Client: The target is a polymerase beta nucleotidyltransferase domain-containing protein from the unclassified Parcubacteria group.

Target sequence: MAKKISKKVRNIVKEYVSELKNDIDIDRVIVFGSQVNGKASSASDIDVAIVSDFFDSNKYNYSYLFQKLWKVKNSNIDPVGYSPRDYRAKTPSPLLSEIRQNGLELA

Starting nanobody, numbered sequentially: DVQLVESGGGVVQPGGSLRLSCVASGYTGGGIEWGWYRQAPGKEREKVAHILLNGDTLYADSAKGRFTISRDESKNTVYLQMNSLRPEDTAAYYCRAFYLDPPPYYWGQGTLVTVSS

A model of the two together, with the target as the first chain:
């Protein structure tokens, strides 16, 4: 079936991404997990992968994703970060495989 | 297998205190960031507190001055000390563990806090 997310989810993700873009360059934004596979409930988290060179030189920059999450009202976002190199890994983890195969990339 | 188990919830009177605990088992990697969240009936889950890798803390406005997040790295445990409790603090409380290397972040099963006369 077509990969689709609700307008509400898309707007929530855009608000968060807008906050991140104030400080970092983002290469790709991918929504994945239950919001994309049609199994989301009202309690489901919004899984978002952020691909950015920001994660190349310091993997501890993941704390940044959580610091910026506290700038937006919606607490349902589950962010994960990848450098472009890690995103393109030849032997992806199960999570990365799910993101690459089944995720919905946002513009 | 990483598992998160919350404890410490219960029924308390307004103005009372509770200390929540959350223990992570099955994890042997590096640092963990922790968060506490809550969900009242009919409401969306909301952030309560977060402790960063460096030990710095973040709080929702509703929690500042009343709640304190802390951790014991030797026990893979995060705590939430809740003081001056109010009826609007009634909710299921959930911990989360955030690891630097994927795999997915984890939720606990929740512990219920009821503040009522």
């Amino acid at each position: 079936m077509a990969k689709k997310i609700s307008k509400k989810v898309r707007n929530i993700v855009k608000e968060y991404v807008s906050e991140l873009k104030n400080d970092i360059d983002i290469d790709r934004v991918i929504v994945f997990g239950s919001q994309v596979n049609g199994k989301a409930s009202s309690a489901s988290d919004i899984d978002v992968a952020i691909v950015s060179d920001f994660f190349d030189s310091n993997k501890y920059n993941y704390s940044y994703l959580f610091q910026k999450l506290w700038k937006v009202k919606n607490s349902n976002i589950d962010p994960v970060g990848y450098s472009p190199r890690d995103y393109r890994a030849k032997t992806p983890s199960p999570l990365l495989s799910e993101i690459r195969q089944n995720g919905l990339e946002l513009a | 297998d990483v598992q998160l188990v919350e404890s410490g919830g219960g029924v308390v009177q307004p103005g009372g205190s509770l200390r929540l605990s959350c223990v992570a088992s099955g994890y042997t990697g590096g640092g963990i960031e922790w968060g506490w969240y809550r969900q009242a009936p009919g409401k969306e889950r909301e952030k309560v507190a977060h402790i960063l890798l460096n030990g710095d803390t973040l709080y929702a406005d509703s929690a500042k001055g009343r709640f304190t997040i802390s951790r014991d790295e030797s026990k893979n445990t995060v705590y939430l000390q809740m003081n001056s409790l109010r009826p609007e603090d009634t909710a299921a409380y959930y911990c989360r563990a955030f690891y630097l290397d994927p795999p997915p972040y984890y939720w606990g099963q929740g512990t219920l806090v009821t503040v009522s006369s």

Consultant: All structures and binding outcomes here are predictions, untested by experiment.

Client: What does L52P+Y59L+F98K do to the nanobody?

Consultant: It is predicted to destabilize the complex. Originally, binder L52 rests against target S63 and Q67, Y59 grazes target W70, and F98 lies against target F66. The mutant cannot be placed reliably. Swapping an aromatic contact for a charge could be costly, though any of the edits may be responsible.

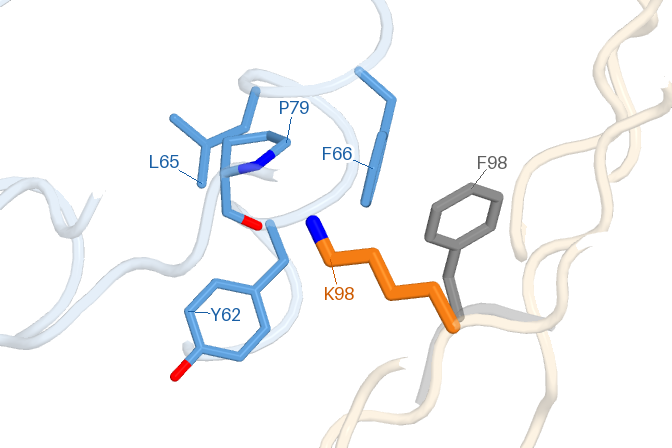
F98K, laid onto the earlier pose near target Y62, F66 and P79, with the old side chain gray, the new orange and target residues blue. Throughout, dashed lines are the polar contacts of just the one model drawn; the text follows the consensus of the predictions, so the two can differ.

Client: And L52Y+Y59F+Y105F?

Consultant: This mutant is expected to hurt, and its binding position is uncertain. Binder Y105 originally touches target F66 and P79 and hydrogen-bonds to the P79 backbone. Phenylalanine lacks a hydroxyl that might supply that bond, while tyrosine at 52 may crowd the target helix.

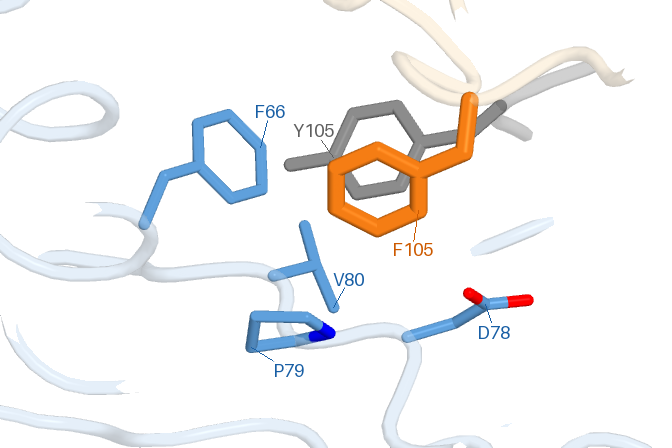
Y105F beside target F66, D78, P79 and V80.

Client: How does L58G+R96I fare?

Consultant: It probably comes out behind in the prediction, with no dependable placement. Glycine removes the binder side chain covering target W70, and isoleucine cannot keep R96's salt bridge to target D78. Their effects cannot be separated.

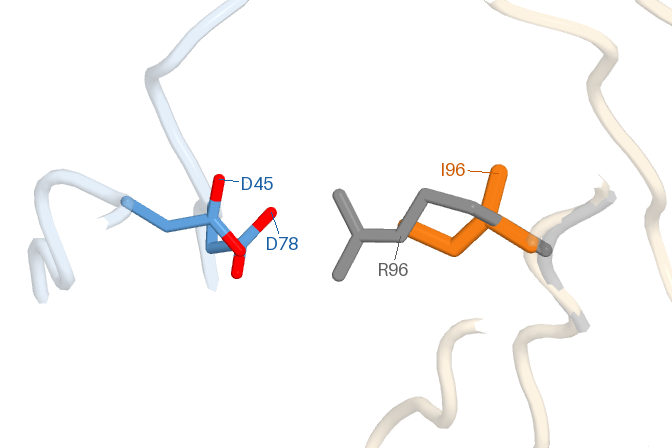
R96I, laid onto the earlier pose near target D45 and D78.

Client: What about L52Y+L100Y?

Consultant: The modelled interaction gets weaker. Binder L100 originally nestles against target Y60 and Y62, but the mutant's new contacts are too uncertain to read. Both mutants carrying L52Y fall behind, which casts suspicion on that edit.

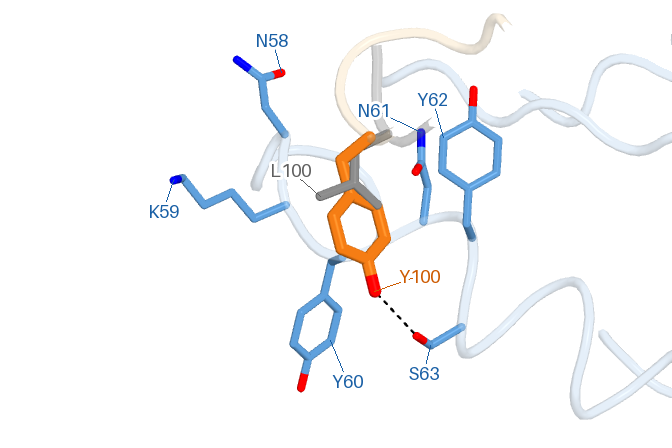
L100Y near target K59, Y60, Y62 and S63.

Client: What happens with L53F+R96F?

Consultant: Predicted affinity is about unchanged. Binder F53 touches target Y60 as leucine does. F96 gives up the bridge to target D78, but the nanobody shifts and its R45 pairs with D78 instead, perhaps compensating. Binder F98 gains target Y62 and S63, while H50 loses target F66 and L100 loses Y62.

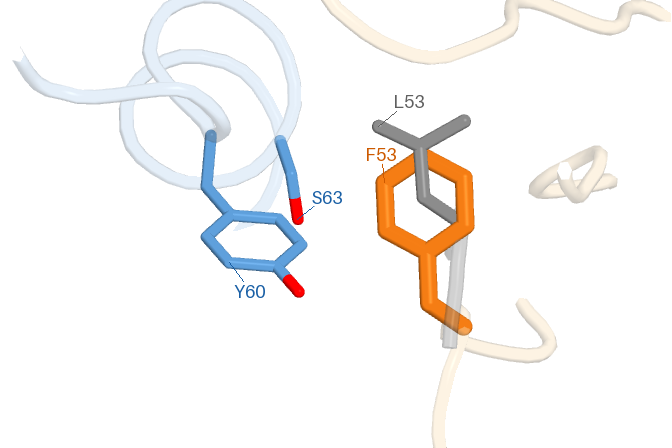
L53F beside target Y60 and S63.

Client: And R96K+P102Y?

Consultant: It comes out level in the prediction. Binder K96 keeps the positive charge and the bridge to target D78. Y102 reaches target L95, where proline has no lasting contact, without evident net gain.

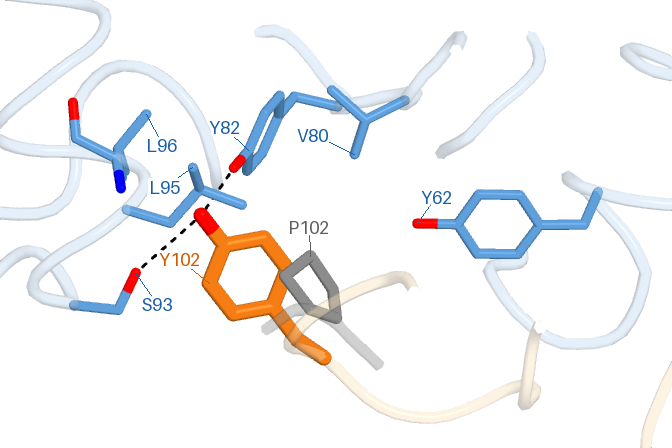
P102Y near target Y82, S93, L95 and L96.

Client: What does L52G+R96L+D101N give?

Consultant: It is expected to neither help nor hurt. The binder loses position 52's contacts and its salt bridges to target D78 and K59, with N101 only skimming target Y60. In a shifted pose, L96 meets target F66 and binder R45 hydrogen-bonds to the backbone of target S75 and I77. These gains may offset the losses.

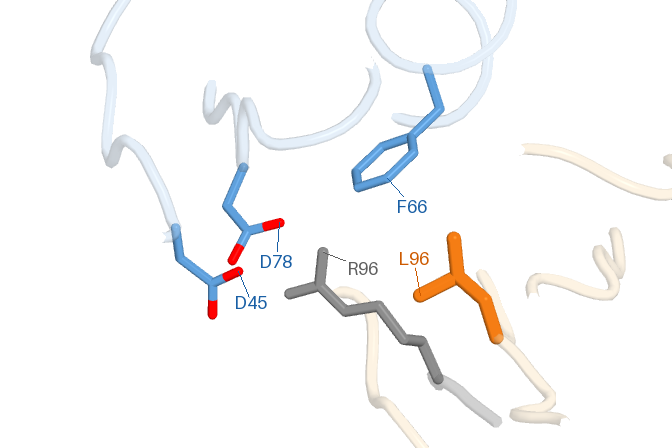
R96L near target D45, F66 and D78.

Client: How about Y59M+D101R?

Consultant: The modelled interaction stays much the same. Binder M59 brushes target W70 as lightly as tyrosine does. R101 forfeits the bridge to target K59, and binder L100 slips off target Y62. That bridge again looks dispensable, so the starting design remains the current lead.

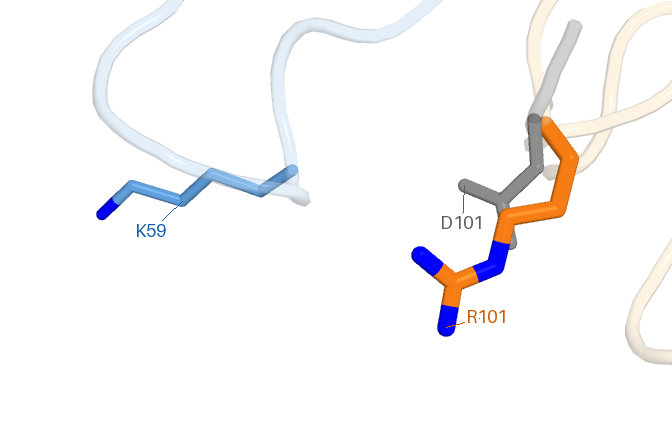
D101R near target K59.

Client: What is the outcome for L53I+L100Y?

Consultant: This mutant is predicted to stabilize the complex and becomes the current lead. Binder I53 and Y100 both retain contact with target Y60, although position 100 loses target Y62. The contacts don't explain the gain. Tyrosine is evidently acceptable at 100, which points further to L52Y as the earlier problem.

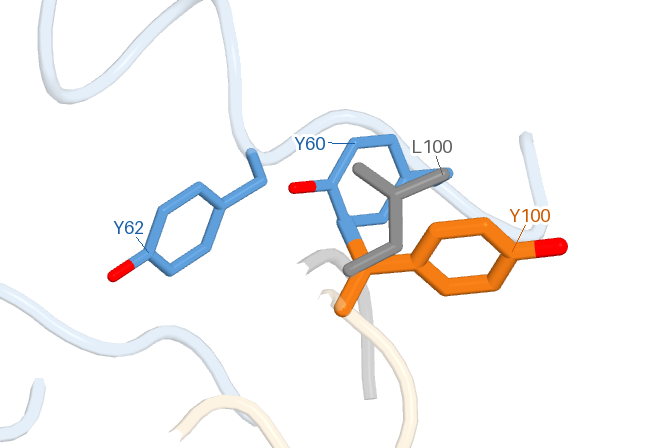
L100Y beside target Y60 and Y62.

Client: On that background, what does E33K+L58E do?

Consultant: It is expected to reduce affinity sharply, and no reliable binding arrangement emerges. In the current lead, binder E33 hydrogen-bonds to target S63, and L58 covers target W70. The mutant reverses one charge and introduces another beside an indole ring, where a greasy partner plausibly fits better.

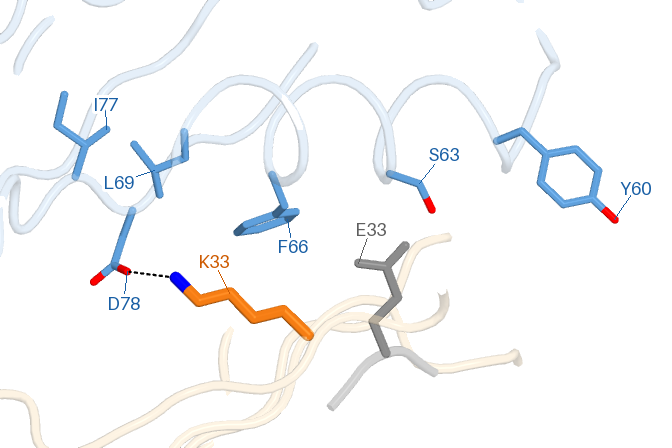
E33K with target Y60, S63, F66 and D78.

Client: And G30T+E33L+P103K?

Consultant: It comes out ahead in the prediction, so all three edits join the current lead. Binder L33 trades the hydrogen bond to target S63 for contact with target F66. As the nanobody shifts, its I32 settles against target Y62 and F66, and its H50 leaves F66 to hydrogen-bond with target W70. Neither T30 nor K103 holds a lasting contact, and position 103 loses target V80. Better hydrophobic coverage of F66 is a plausible cause, though no edit is isolated.

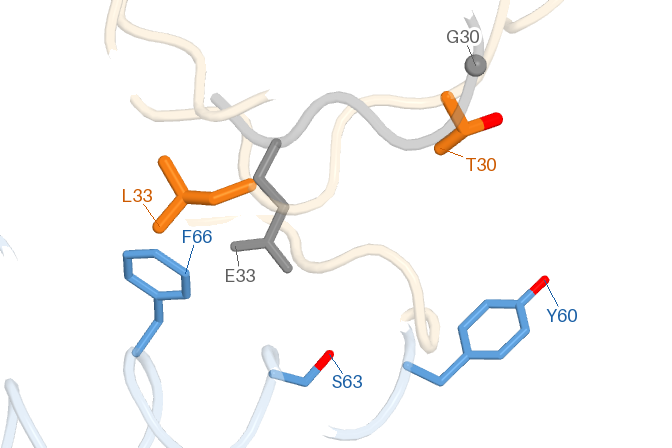
E33L and G30T near target Y60, S63 and F66.

Client: What follows from I32V+L33Y+L52E?

Consultant: The modelled interaction gets much weaker. The shorter binder V32 only grazes target Y62 and F66, while Y33 still touches F66. E52 hydrogen-bonds to target S63 and Q67 but gives up leucine's contact with F66, and binder D56 loses its bond to Q67. The new polar bonds apparently fail to repay the looser hydrophobic fit.

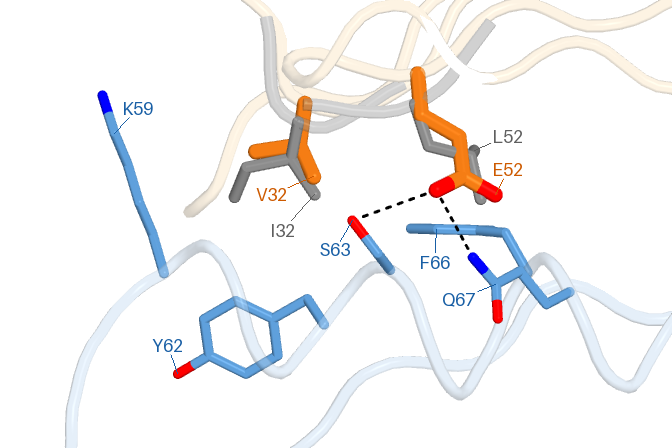
L52E and I32V near target Y62, S63, F66 and Q67.

Client: What about N54D+D56V?

Consultant: Little change in affinity is predicted, and the current lead stays. Binder D54 sits against target Y60, which asparagine merely brushes, while V56 cannot keep the hydrogen bond to target Q67. The gain and loss may cancel.

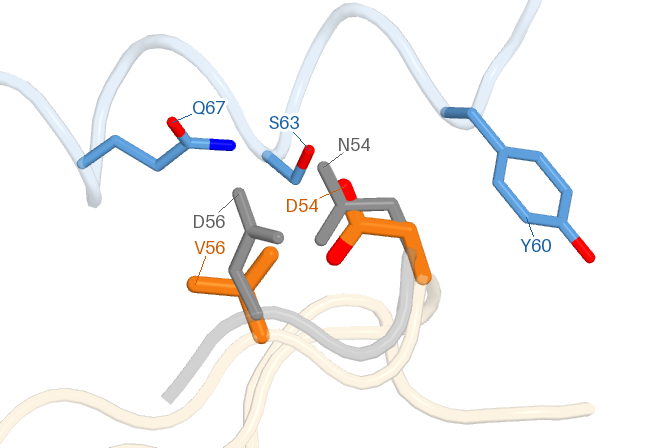
N54D and D56V near target Y60, S63 and Q67.

Client: And P102W alone?

Consultant: It is expected to enhance affinity and enters the current lead. Proline only skims target L95, and tryptophan just adds a light touch on target Y62. However, binder D101 now lies against target Y82 and hydrogen-bonds to it and to target S93. Binder P104 loses target L95, and Y105 loses target F66 and D78. The benefit may be indirect, with proline's replacement letting CDR3 settle differently.

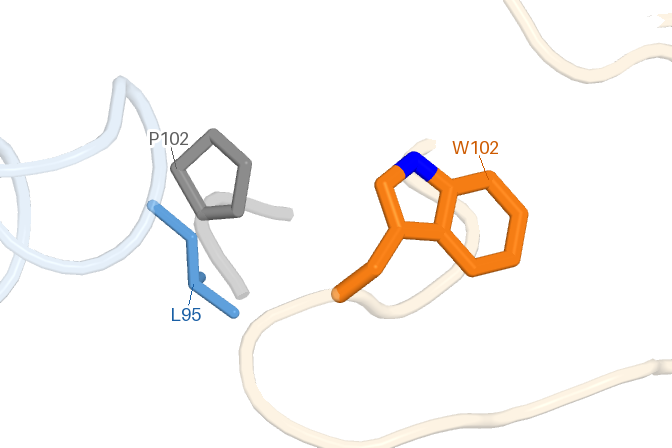
P102W near target L95, with the old binder laid onto the new pose.

Client: How does G31I+L58P+W102I compare?

Consultant: The prediction puts it behind. Binder I31, like glycine, finds no partner. P58 keeps target W70 but loses target Q67, and I102 only brushes target L95. Although binder N54 gains target S63, Y100 loses its hydrogen bond to target D86, and D101 lets go of target Y82. Both CDR2 and CDR3 therefore seem less well seated.

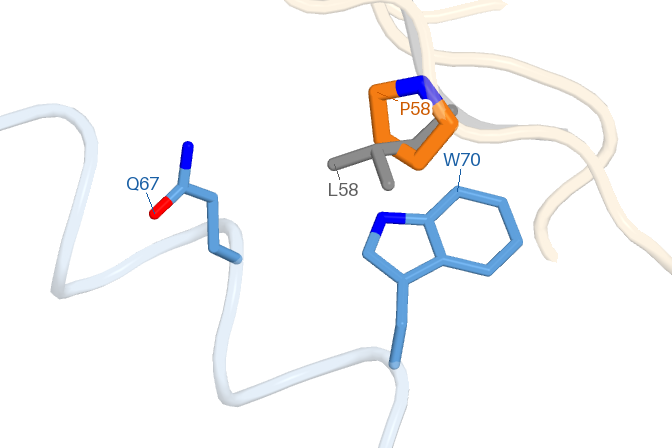
L58P beside target Q67 and W70.

Client: What does N54D+D56V do with W102 present?

Consultant: Here it is expected to help, and both edits are kept. Neither binder N54 nor D56 has a lasting contact in the current lead. D54 gains target Y60, while V56 stays unengaged. The same pair may now pay off because there is no hydrogen bond to target Q67 to sacrifice.

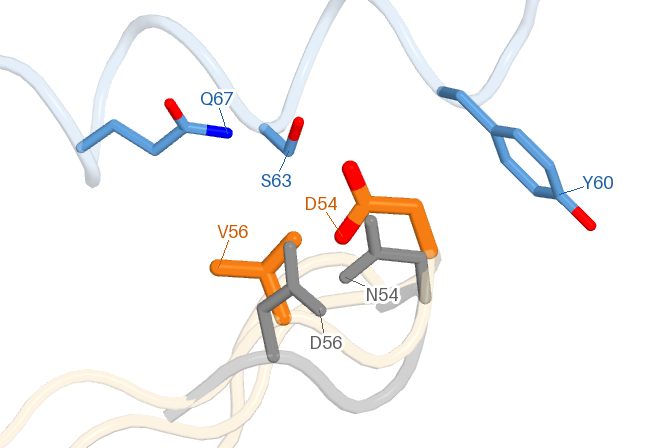
N54D and D56V near target Y60, S63 and Q67.

Client: Which design is best overall?

Consultant: That mutant, carrying G30T+E33L+L53I+N54D+D56V+L100Y+P102W+P103K. It is predicted to bind far better than the start, with a confidently modelled interface.

Its sequence is: DVQLVESGGGVVQPGGSLRLSCVASGYTGTGILWGWYRQAPGKEREKVAHILIDGVTLYADSAKGRFTISRDESKNTVYLQMNSLRPEDTAAYYCRAFYYDWKPYYWGQGTLVTVSS

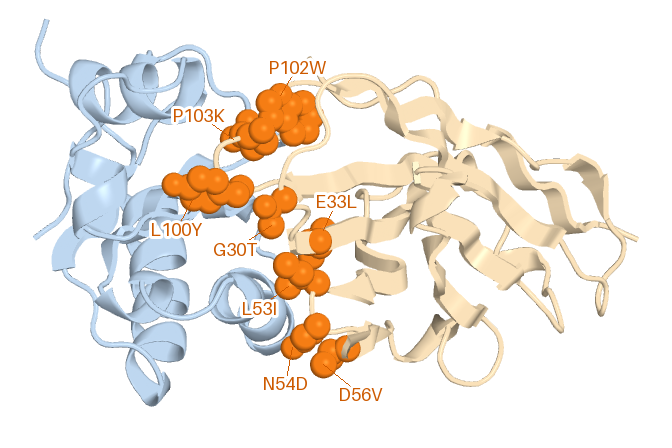
The whole final complex, with the target pale blue, the binder pale orange and side chains differing from the start as orange spheres.

Client: So what does this target want from a binder?

Consultant: The predictions favor hydrophobic cover for its helical aromatic residues. Binder I32 meets target Y62 and F66, L33 and F98 also cover F66, and I53 joins D54 against target Y60. Binder L52 and L58 lie along target S63, Q67 and W70, with H50 hydrogen-bonding to W70.

CDR3 supplies polar partners. Binder Y100 hydrogen-bonds to target D86, and D101 to target Y82 and S93, with tryptophan preferred over proline at 102. In the final model, binder R96 bridges target D45 and D78, and K103 pairs with target D47, although earlier mutants tolerate losing R96.

The predictions argue against lysine at binder positions 33 or 98, against proline, tyrosine or glutamate at 52, against shortening I32, and against glycine, glutamate or proline at 58. Each appears only alongside other edits, so these cautions are inferences.